The target is the spore protease YyaC from Paenibacillus.

Target sequence: MVRKRMNEEELLEFLTEVAGRHPRRDEMLFVCIGTDCSTGDAFGPLIGSLLKEQGWLHVIGTMKQPCDANRLAALEEEILPGKIVFAIDACLGKPLSVGSYLAAEGPIRPAQAVGAIWPQVGNYSIAGVVNMIGPKPYMTLQTTSLHTVMQMAATVAELIGKAWNVGDK

Starting minibinder: MDEFDKKILKYMEEKLKEMEEMLKEETDPEDRKLLEIAIKVKKEHIAEAKEKGFDGLEVSRPEMMADMVYERIKKKNQ

Predicted complex (target, then binder):
């Protein structure tokens, strides 16, 4: 599976295509992975909170109740059968990718080494590239610009709303 | 591979060696399990990077977990 680097317009096109395949909002489940304990790791939870404000019924992971490592490990018990799962997480990438999105059909990038503790999550996925790959990825994630993370999270939530016509009654 | 890729790969290989040495000294069973997983994650990521470079190969949640385990155990032993 090859994720594509997408700017805002390209991400809207991808989301619009997904919405065309799955137009019923109640079939969608957004899994927004991260914590409220660092700036870069708040990307997912911020989006989750914004989606709840839009009225989405099925959201796992918000600032108030984040989908952290423990919750991710038990996630299969929270997923209702028949939902189309859309996974959202942060990542680090090459310099040219910072501020863009990696999106594709299929789960967030799987690693076989963690398969015993974390399920592969998502029929579709978005990874926001919140900062650059470097020698200390954990510290880099923790010290990422909160302003950048908030702007990117707001953009993703806005585009999801546009793709599924949230606010159009 | 470009110079950015070579530099990052070097950091990853150096950290892998350090993690393997830490495992030799670690006695807590839970930390040993976590470190073994972190080492496997790092090995998988290095293998992918050697094949494809870092274009489209991001540092995502498994790699973040591996780095978190490394940093916590390193700090514990200081």
């Amino acid at each position: 599976m090859v994720r594509k680097r997408m700017n805002e317009e390209e991400l809207l096109e991808f989301l619009t295509e997904v919405a065309g395949r799955h137009p019923r909002r109640d079939e969608m489940l957004f899994v927004c992975i991260g914590t409220d304990c660092s700036t870069g790791d708040a990307f997912g939870p911020l989006i989750g909170s914004l989606l709840k404000e839009q009225g989405w019924l099925h959201v796992i992971g918000t600032m108030k109740q984040p989908c952290d490592a423990n919750r991710l490990a038990a996630l299969e018990e929270e997923i209702l059968p028949g939902k189309i799962v859309f996974a959202i997480d942060a990542c680090l990438g090459k310099p040219l990718s910072v501020g863009s999105y990696l999106a594709a059909e299929g789960p967030i990038r799987p690693a076989q080494a963690v398969g015993a503790i974390w399920p592969q999550v998502g029929n579709y996925s978005i990874a926001g590239v919140v900062n650059m790959i470097g020698p200390k990825p954990y510290m880099t994630l923790q010290t990422t610009s909160l302003h950048t993370v908030m702007q990117m999270a707001a953009t993703v939530a806005e585009l999801i709303g546009k793709a599924w016509n949230v606010g159009d009654k | 591979m470009d110079e950015f890729d070579k530099k990052i790969l070097k950091y990853m290989e150096e950290k892998l060696k350090e993690m393997e040495e830490m495992l030799k000294e670690e006695t807590d069973p839970e930390d040993r399990k976590l470190l073994e997983i972190a080492i496997k994650v790092k090995k998988e990521h290095i293998a992918e990077a050697k094949e494809k470079g870092f274009d489209g190969l991001e540092v995502s949640r498994p790699e973040m977990m591996a780095d978190m385990v490394y940093e916590r155990i390193k700090k514990k032993n200081q």

Nothing here was measured: all structures and all effects on binding are computed predictions.

Q: In the binder, E44 (helix 2) hydrogen-bonds to the backbone of target Q112 and A113, loop residue E58 pairs with target R3, and in helix 3, E63 pairs with target R109 while M64 lies against target L92, P137 and L141. Is E44I/E58L/E63Q/M64L predicted to be tolerated without loss of affinity?

A: No, predicted affinity falls, so the starting design remains the parent sequence. I44 and L64 keep nonpolar contacts, but the hydrogen bonds and salt bridges disappear. Neutral side chains probably suit the target's arginines less well.

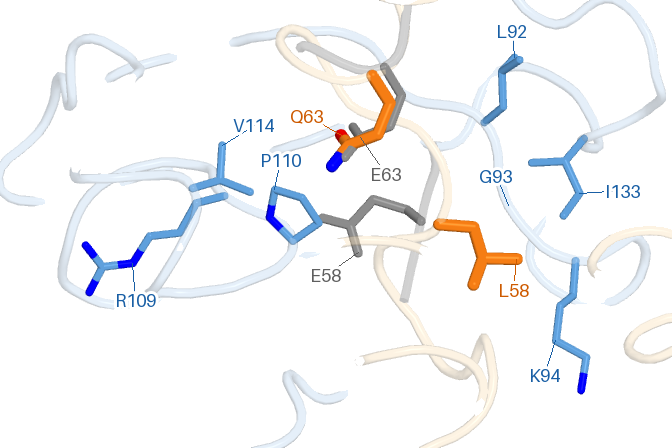
E58L and E63Q near target L92, G93, R109 and V114, with old side chains gray, new ones orange and target residues blue. Here and below, any dashes link polar atoms that lie close in one sampled model; the discussion ignores those that don't recur across predictions.

Q: Binder M68, in helix 3, rests on target Y138. Is the M68K mutant expected to bind better than the parent sequence?

A: No, it is about on par and is not kept. K68 also rests on Y138, probably because lysine's hydrocarbon stem can stand in for methionine.

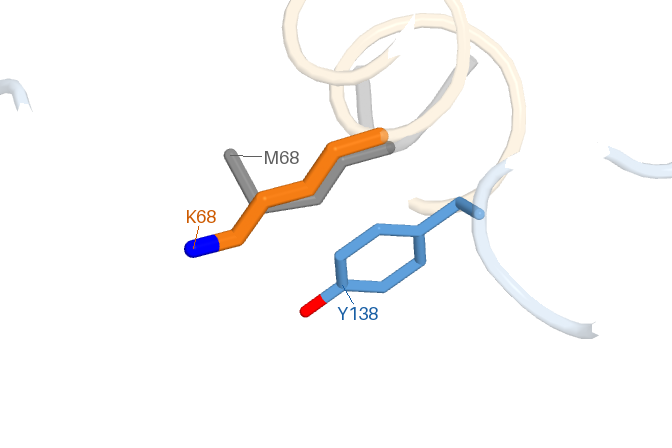
M68K beside target Y138.

Q: Binder H45 (helix 2) grazes target R109, E63's partner. Loop residue V59 contacts target L92, I133 and P137, and D67 (helix 3) hydrogen-bonds to the backbone of target Y138. Is H45D/V59M/E63Q/D67Y a predicted upgrade?

A: No, a downgrade. D45 takes up a salt bridge with R109 as Q63 gives one up. M59 loses side-chain packing on L92, and Y67 bonds to target P135 instead of Y138. The bulkier residues may fit less snugly.

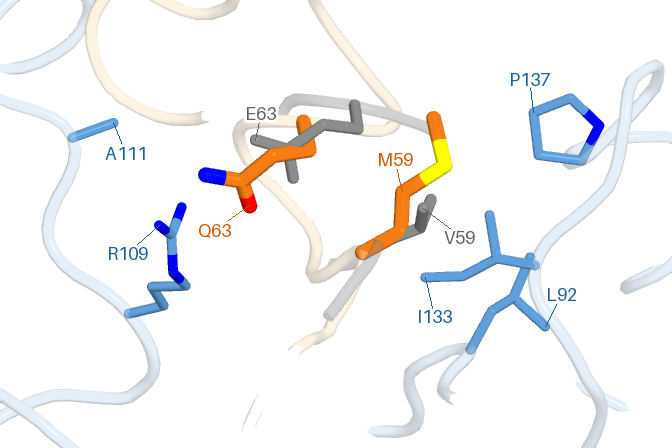
V59M and E63Q among target L92, R109, I133 and P137.

Q: In binder helix 1, F4 lies against target K94 and P95, and D5 pairs with K94. V41 (helix 2) touches target A113, and R61 (helix 3) forms salt bridges with target D41 and D89. Does predicted affinity survive F4Y/D5P/V41A/R61E?

A: No, it drops sharply, and no reliable bound arrangement emerges. Glutamate facing those aspartates is a likely cause, though proline could also disturb helix 1.

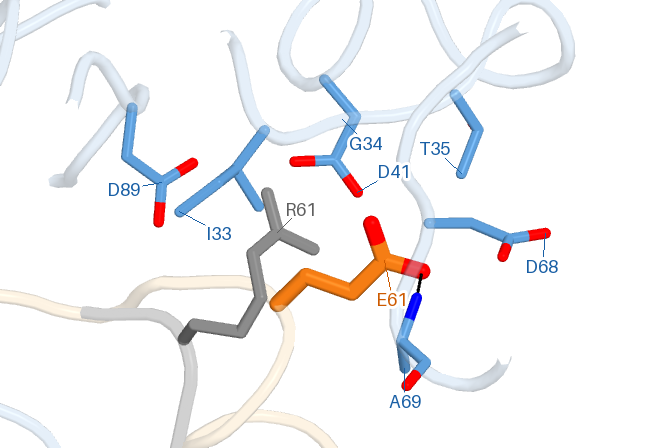
R61E with target I33, D41 and D89.

Q: Binder M65, in helix 3, contacts target W118. Is M65E a predicted improvement over the parent sequence?

A: Yes, and this mutant becomes the parent sequence. E65 keeps W118 and also reaches target A69, although binder E44 loses its backbone hydrogen bonding. The added packing may help, but no new charge pairing explains the gain.

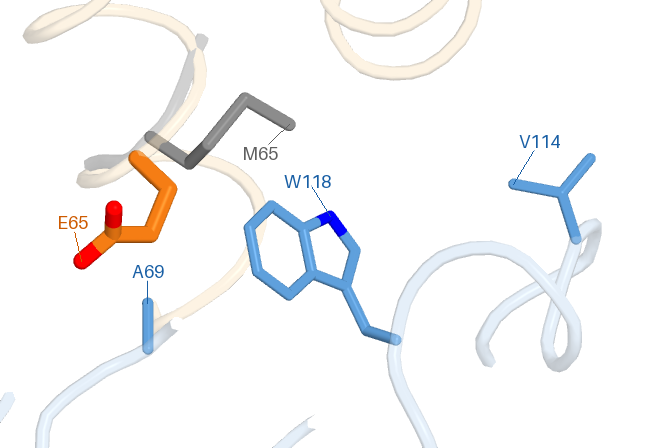
M65E near target A69, V114 and W118.

Q: Binder Y11 (helix 1) rests on target P135, loop residue G56 has no consistent partner, and M64 and M68 touch target L141 and Y138 respectively. Is Y11D/G56I/M64I/M68K an upgrade in the model?

A: Yes, an upgrade, and all four substitutions enter the parent sequence. I56 now packs against target K4 and L102, and neighboring L57 reaches target I133. I64 and K68 keep their partners, while D11 only brushes P135. The added nonpolar contact in the loop is a plausible reason, but no mutant isolates it.

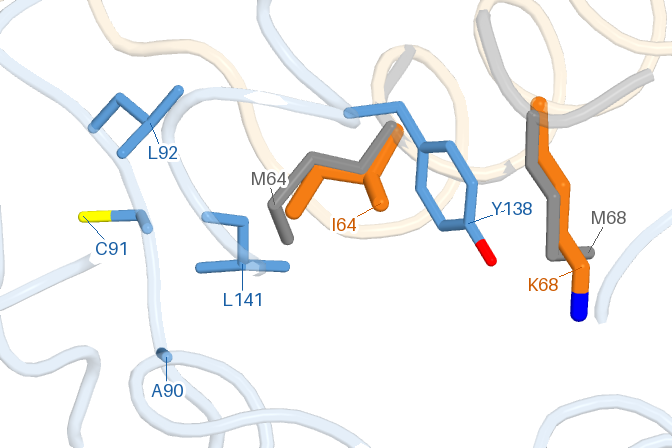
M64I and M68K with target L92, Y138 and L141.

Q: Binder L34, in helix 2, makes no lasting contact with the target. Is L34E tolerated without loss of predicted affinity?

A: Yes, with affinity about unchanged, and the parent sequence stands. E34 finds no partner either, which probably explains the indifference.

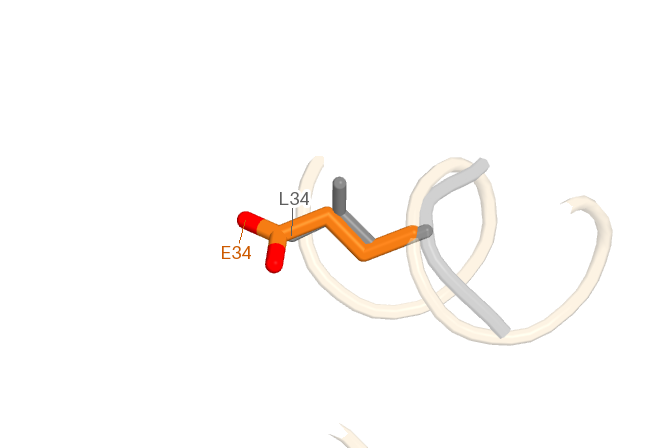
L34E, with no target residue close enough to draw.

Q: Binder K15, in helix 1, hydrogen-bonds to the backbone of target P135. Should K15R improve predicted binding?

A: No, it is roughly on par, so lysine stays. R15 makes the same bond, suggesting that either long, basic donor serves.

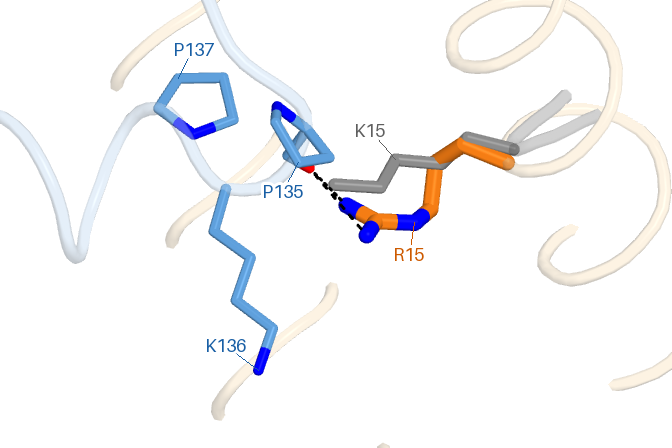
K15R beside target P135, K136 and P137.

Q: Binder R61 packs on target I33 while pairing with target D41 and D89. Is R61Q a predicted upgrade?

A: No, a downgrade. Q61 still hydrogen-bonds to both aspartates and touches target W118, but the salt bridges and I33 contact are gone, and binder E65 leaves W118. This acidic site appears to need positive charge as well as hydrogen bonds.

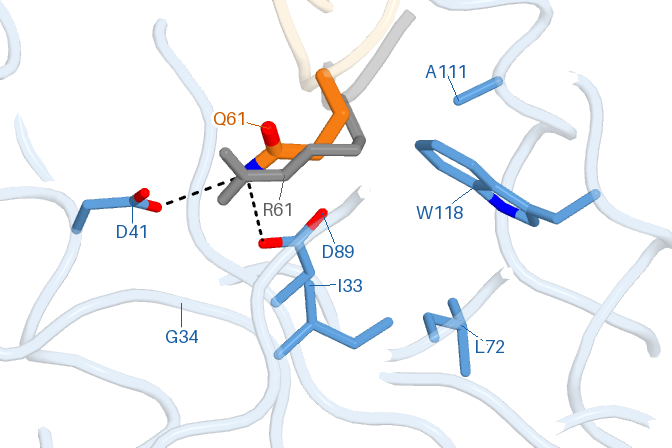
R61Q with target I33, D41, D89 and W118.

Q: Binder E58 pairs with target R3 and lies on target C91 and L102. In helix 3, E63 pairs with target R109, K68 touches target Y138, and E71 grazes target K136. Is E58G/E63D/K68R/E71G expected to preserve affinity?

A: No, predicted affinity declines. D63 and R68 keep their partners, but G58 gives up the salt bridge and most packing, G71 has no steady contact, and binder I56 leaves L102. Removing the side chain at 58 is the likeliest cost.

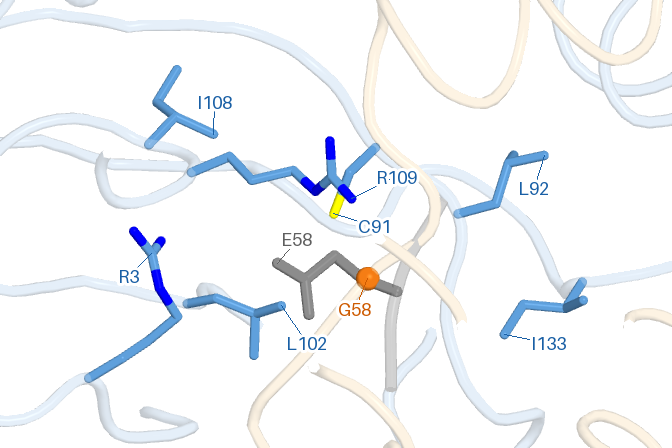
E58G near target R3, C91, L92 and L102.

Q: In the binder loop, F54 brushes target K94, and S60 brushes target C91 and R109. R61 pairs with the target's aspartates, and I64 touches target L141. Is the F54M/S60Q/R61Q/I64H mutant modelled to outperform the parent sequence?

A: No, it is a large step backward. M54 and Q60 make only glancing contacts, and Q61 keeps just I33. H64 hydrogen-bonds to target D41, apparently a poor replacement for arginine's charge. The loss exceeds that of R61Q alone, so the other substitutions probably contribute.

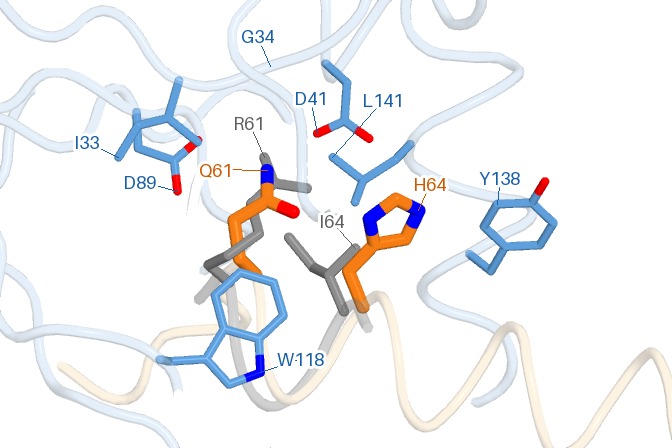
R61Q and I64H among target I33, D41, D89, Y138 and L141.

Q: Binder D5 pairs with target K94, which F54 skims, while E48 (helix 2) and E63 both pair with target R109. Is D5G/E48K/F54M/E63Q a computed upgrade?

A: No, a downgrade. M54 still skims K94, but G5 and Q63 lose their partners, and K48 puts positive charge beside R109. Lost attraction and added repulsion probably combine.

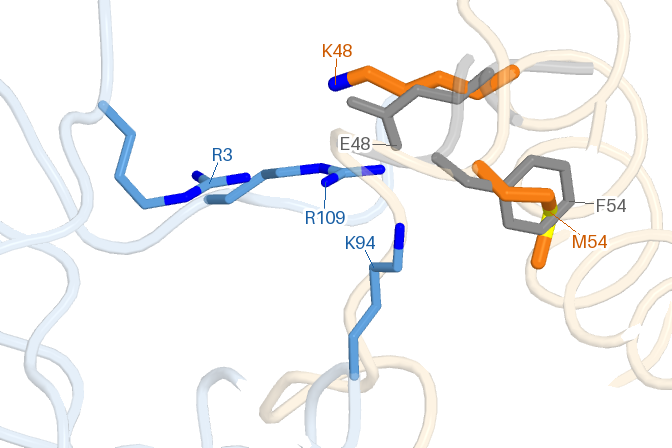
E48K and F54M near target R3, K94 and R109.

Q: Binder L57 touches target I133, E58 pairs with target R3, R61 pairs with target D41 and D89, and D67 holds target P137 and Y138. Is L57A/E58K/R61E/D67A tolerated without loss of predicted affinity?

A: No, the loss is severe, and the model cannot place the binder with confidence. The charge reversals would set like against like at both 58 and 61, while the alanines remove contacting atoms. Their separate effects are unknown.

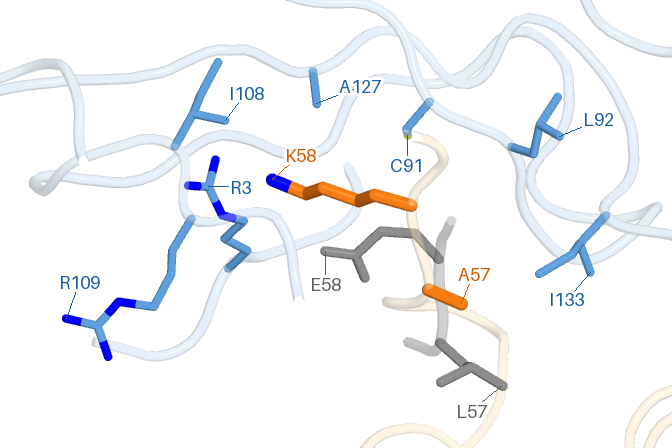
E58K and L57A near target R3, C91, L92 and I133.

Q: Binder F54 grazes target K94, and V59 nestles against target L92, I133 and P137. E65 contacts target A69 and W118, and K68 contacts target Y138. Is F54Y/V59A/E65N/K68H expected to improve on the parent sequence?

A: No, it is far worse. A59 keeps its backbone hydrogen bond to L92 but no longer reaches P137, and N65 loses W118 and only brushes A69. Y54 lacks a steady partner, while H68 stays on Y138. Shorter side chains at 59 and 65 probably leave the interface underpacked.

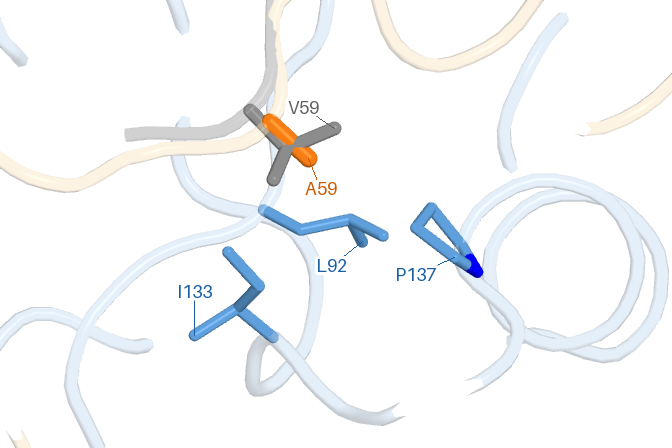
V59A with target L92, I133 and P137.

Q: Near the binder's N-terminus, D2 brushes target K94 and D5 pairs with it. E63 pairs with target R109, and K68 rests on target Y138. Is D2P/D5L/E63K/K68Q a predicted upgrade?

A: No, a large downgrade. Q68 keeps Y138, but P2, L5 and K63 have no lasting contacts. The binder shifts, and its E48 also separates from R109. Stripping acids from around K94 and R109 probably loosens both anchors.

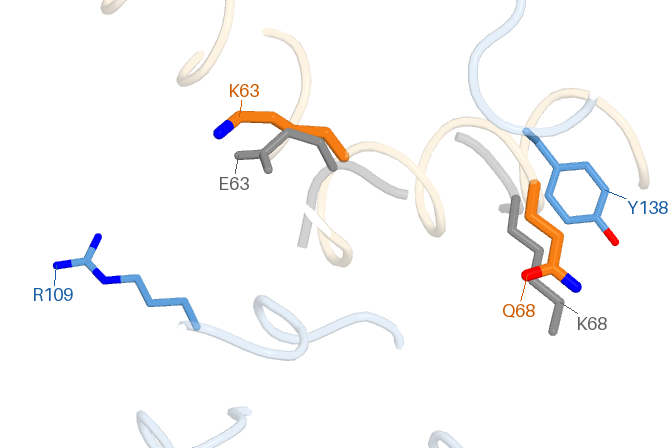
K68Q and E63K with target Y138 and R109.

The best predicted design carries Y11D/G56I/M64I/M65E/M68K and has a confidently modelled interface.

Final sequence: MDEFDKKILKDMEEKLKEMEEMLKEETDPEDRKLLEIAIKVKKEHIAEAKEKGFDILEVSRPEIEADKVYERIKKKNQ

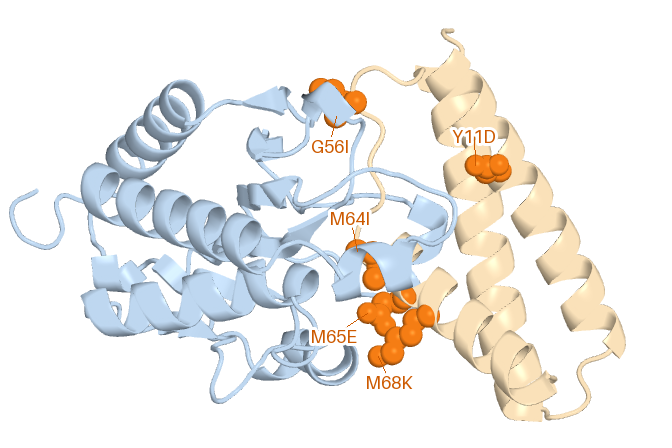
The final complex, with the target pale blue, the binder pale orange and the side chains that differ from the start as orange spheres.

For this target, the predictions favor arginine at binder position 61, facing target D41 and D89. They also favor binder acids opposite the target's basic residues: D5 for K94, E58 for R3, and E48 and E63 for R109, although that evidence comes from combined substitutions.

The preferred binder loop has nonpolar I56 against target K4 and L102, and L57 and V59 against target I133, with V59 also bonding to the backbone of target L92. In helix 3, the model favors E65 over methionine beside target A69 and W118, and the best design keeps I64 on target L141 and D67 on the backbone of target Y138.

Binder position 15 accepts lysine or arginine, 68 methionine or lysine, and 34 leucine or glutamate. The predictions argue against neutralizing R61, reversing charges in the salt bridges, or shortening the side chains at 58, 59 and 65.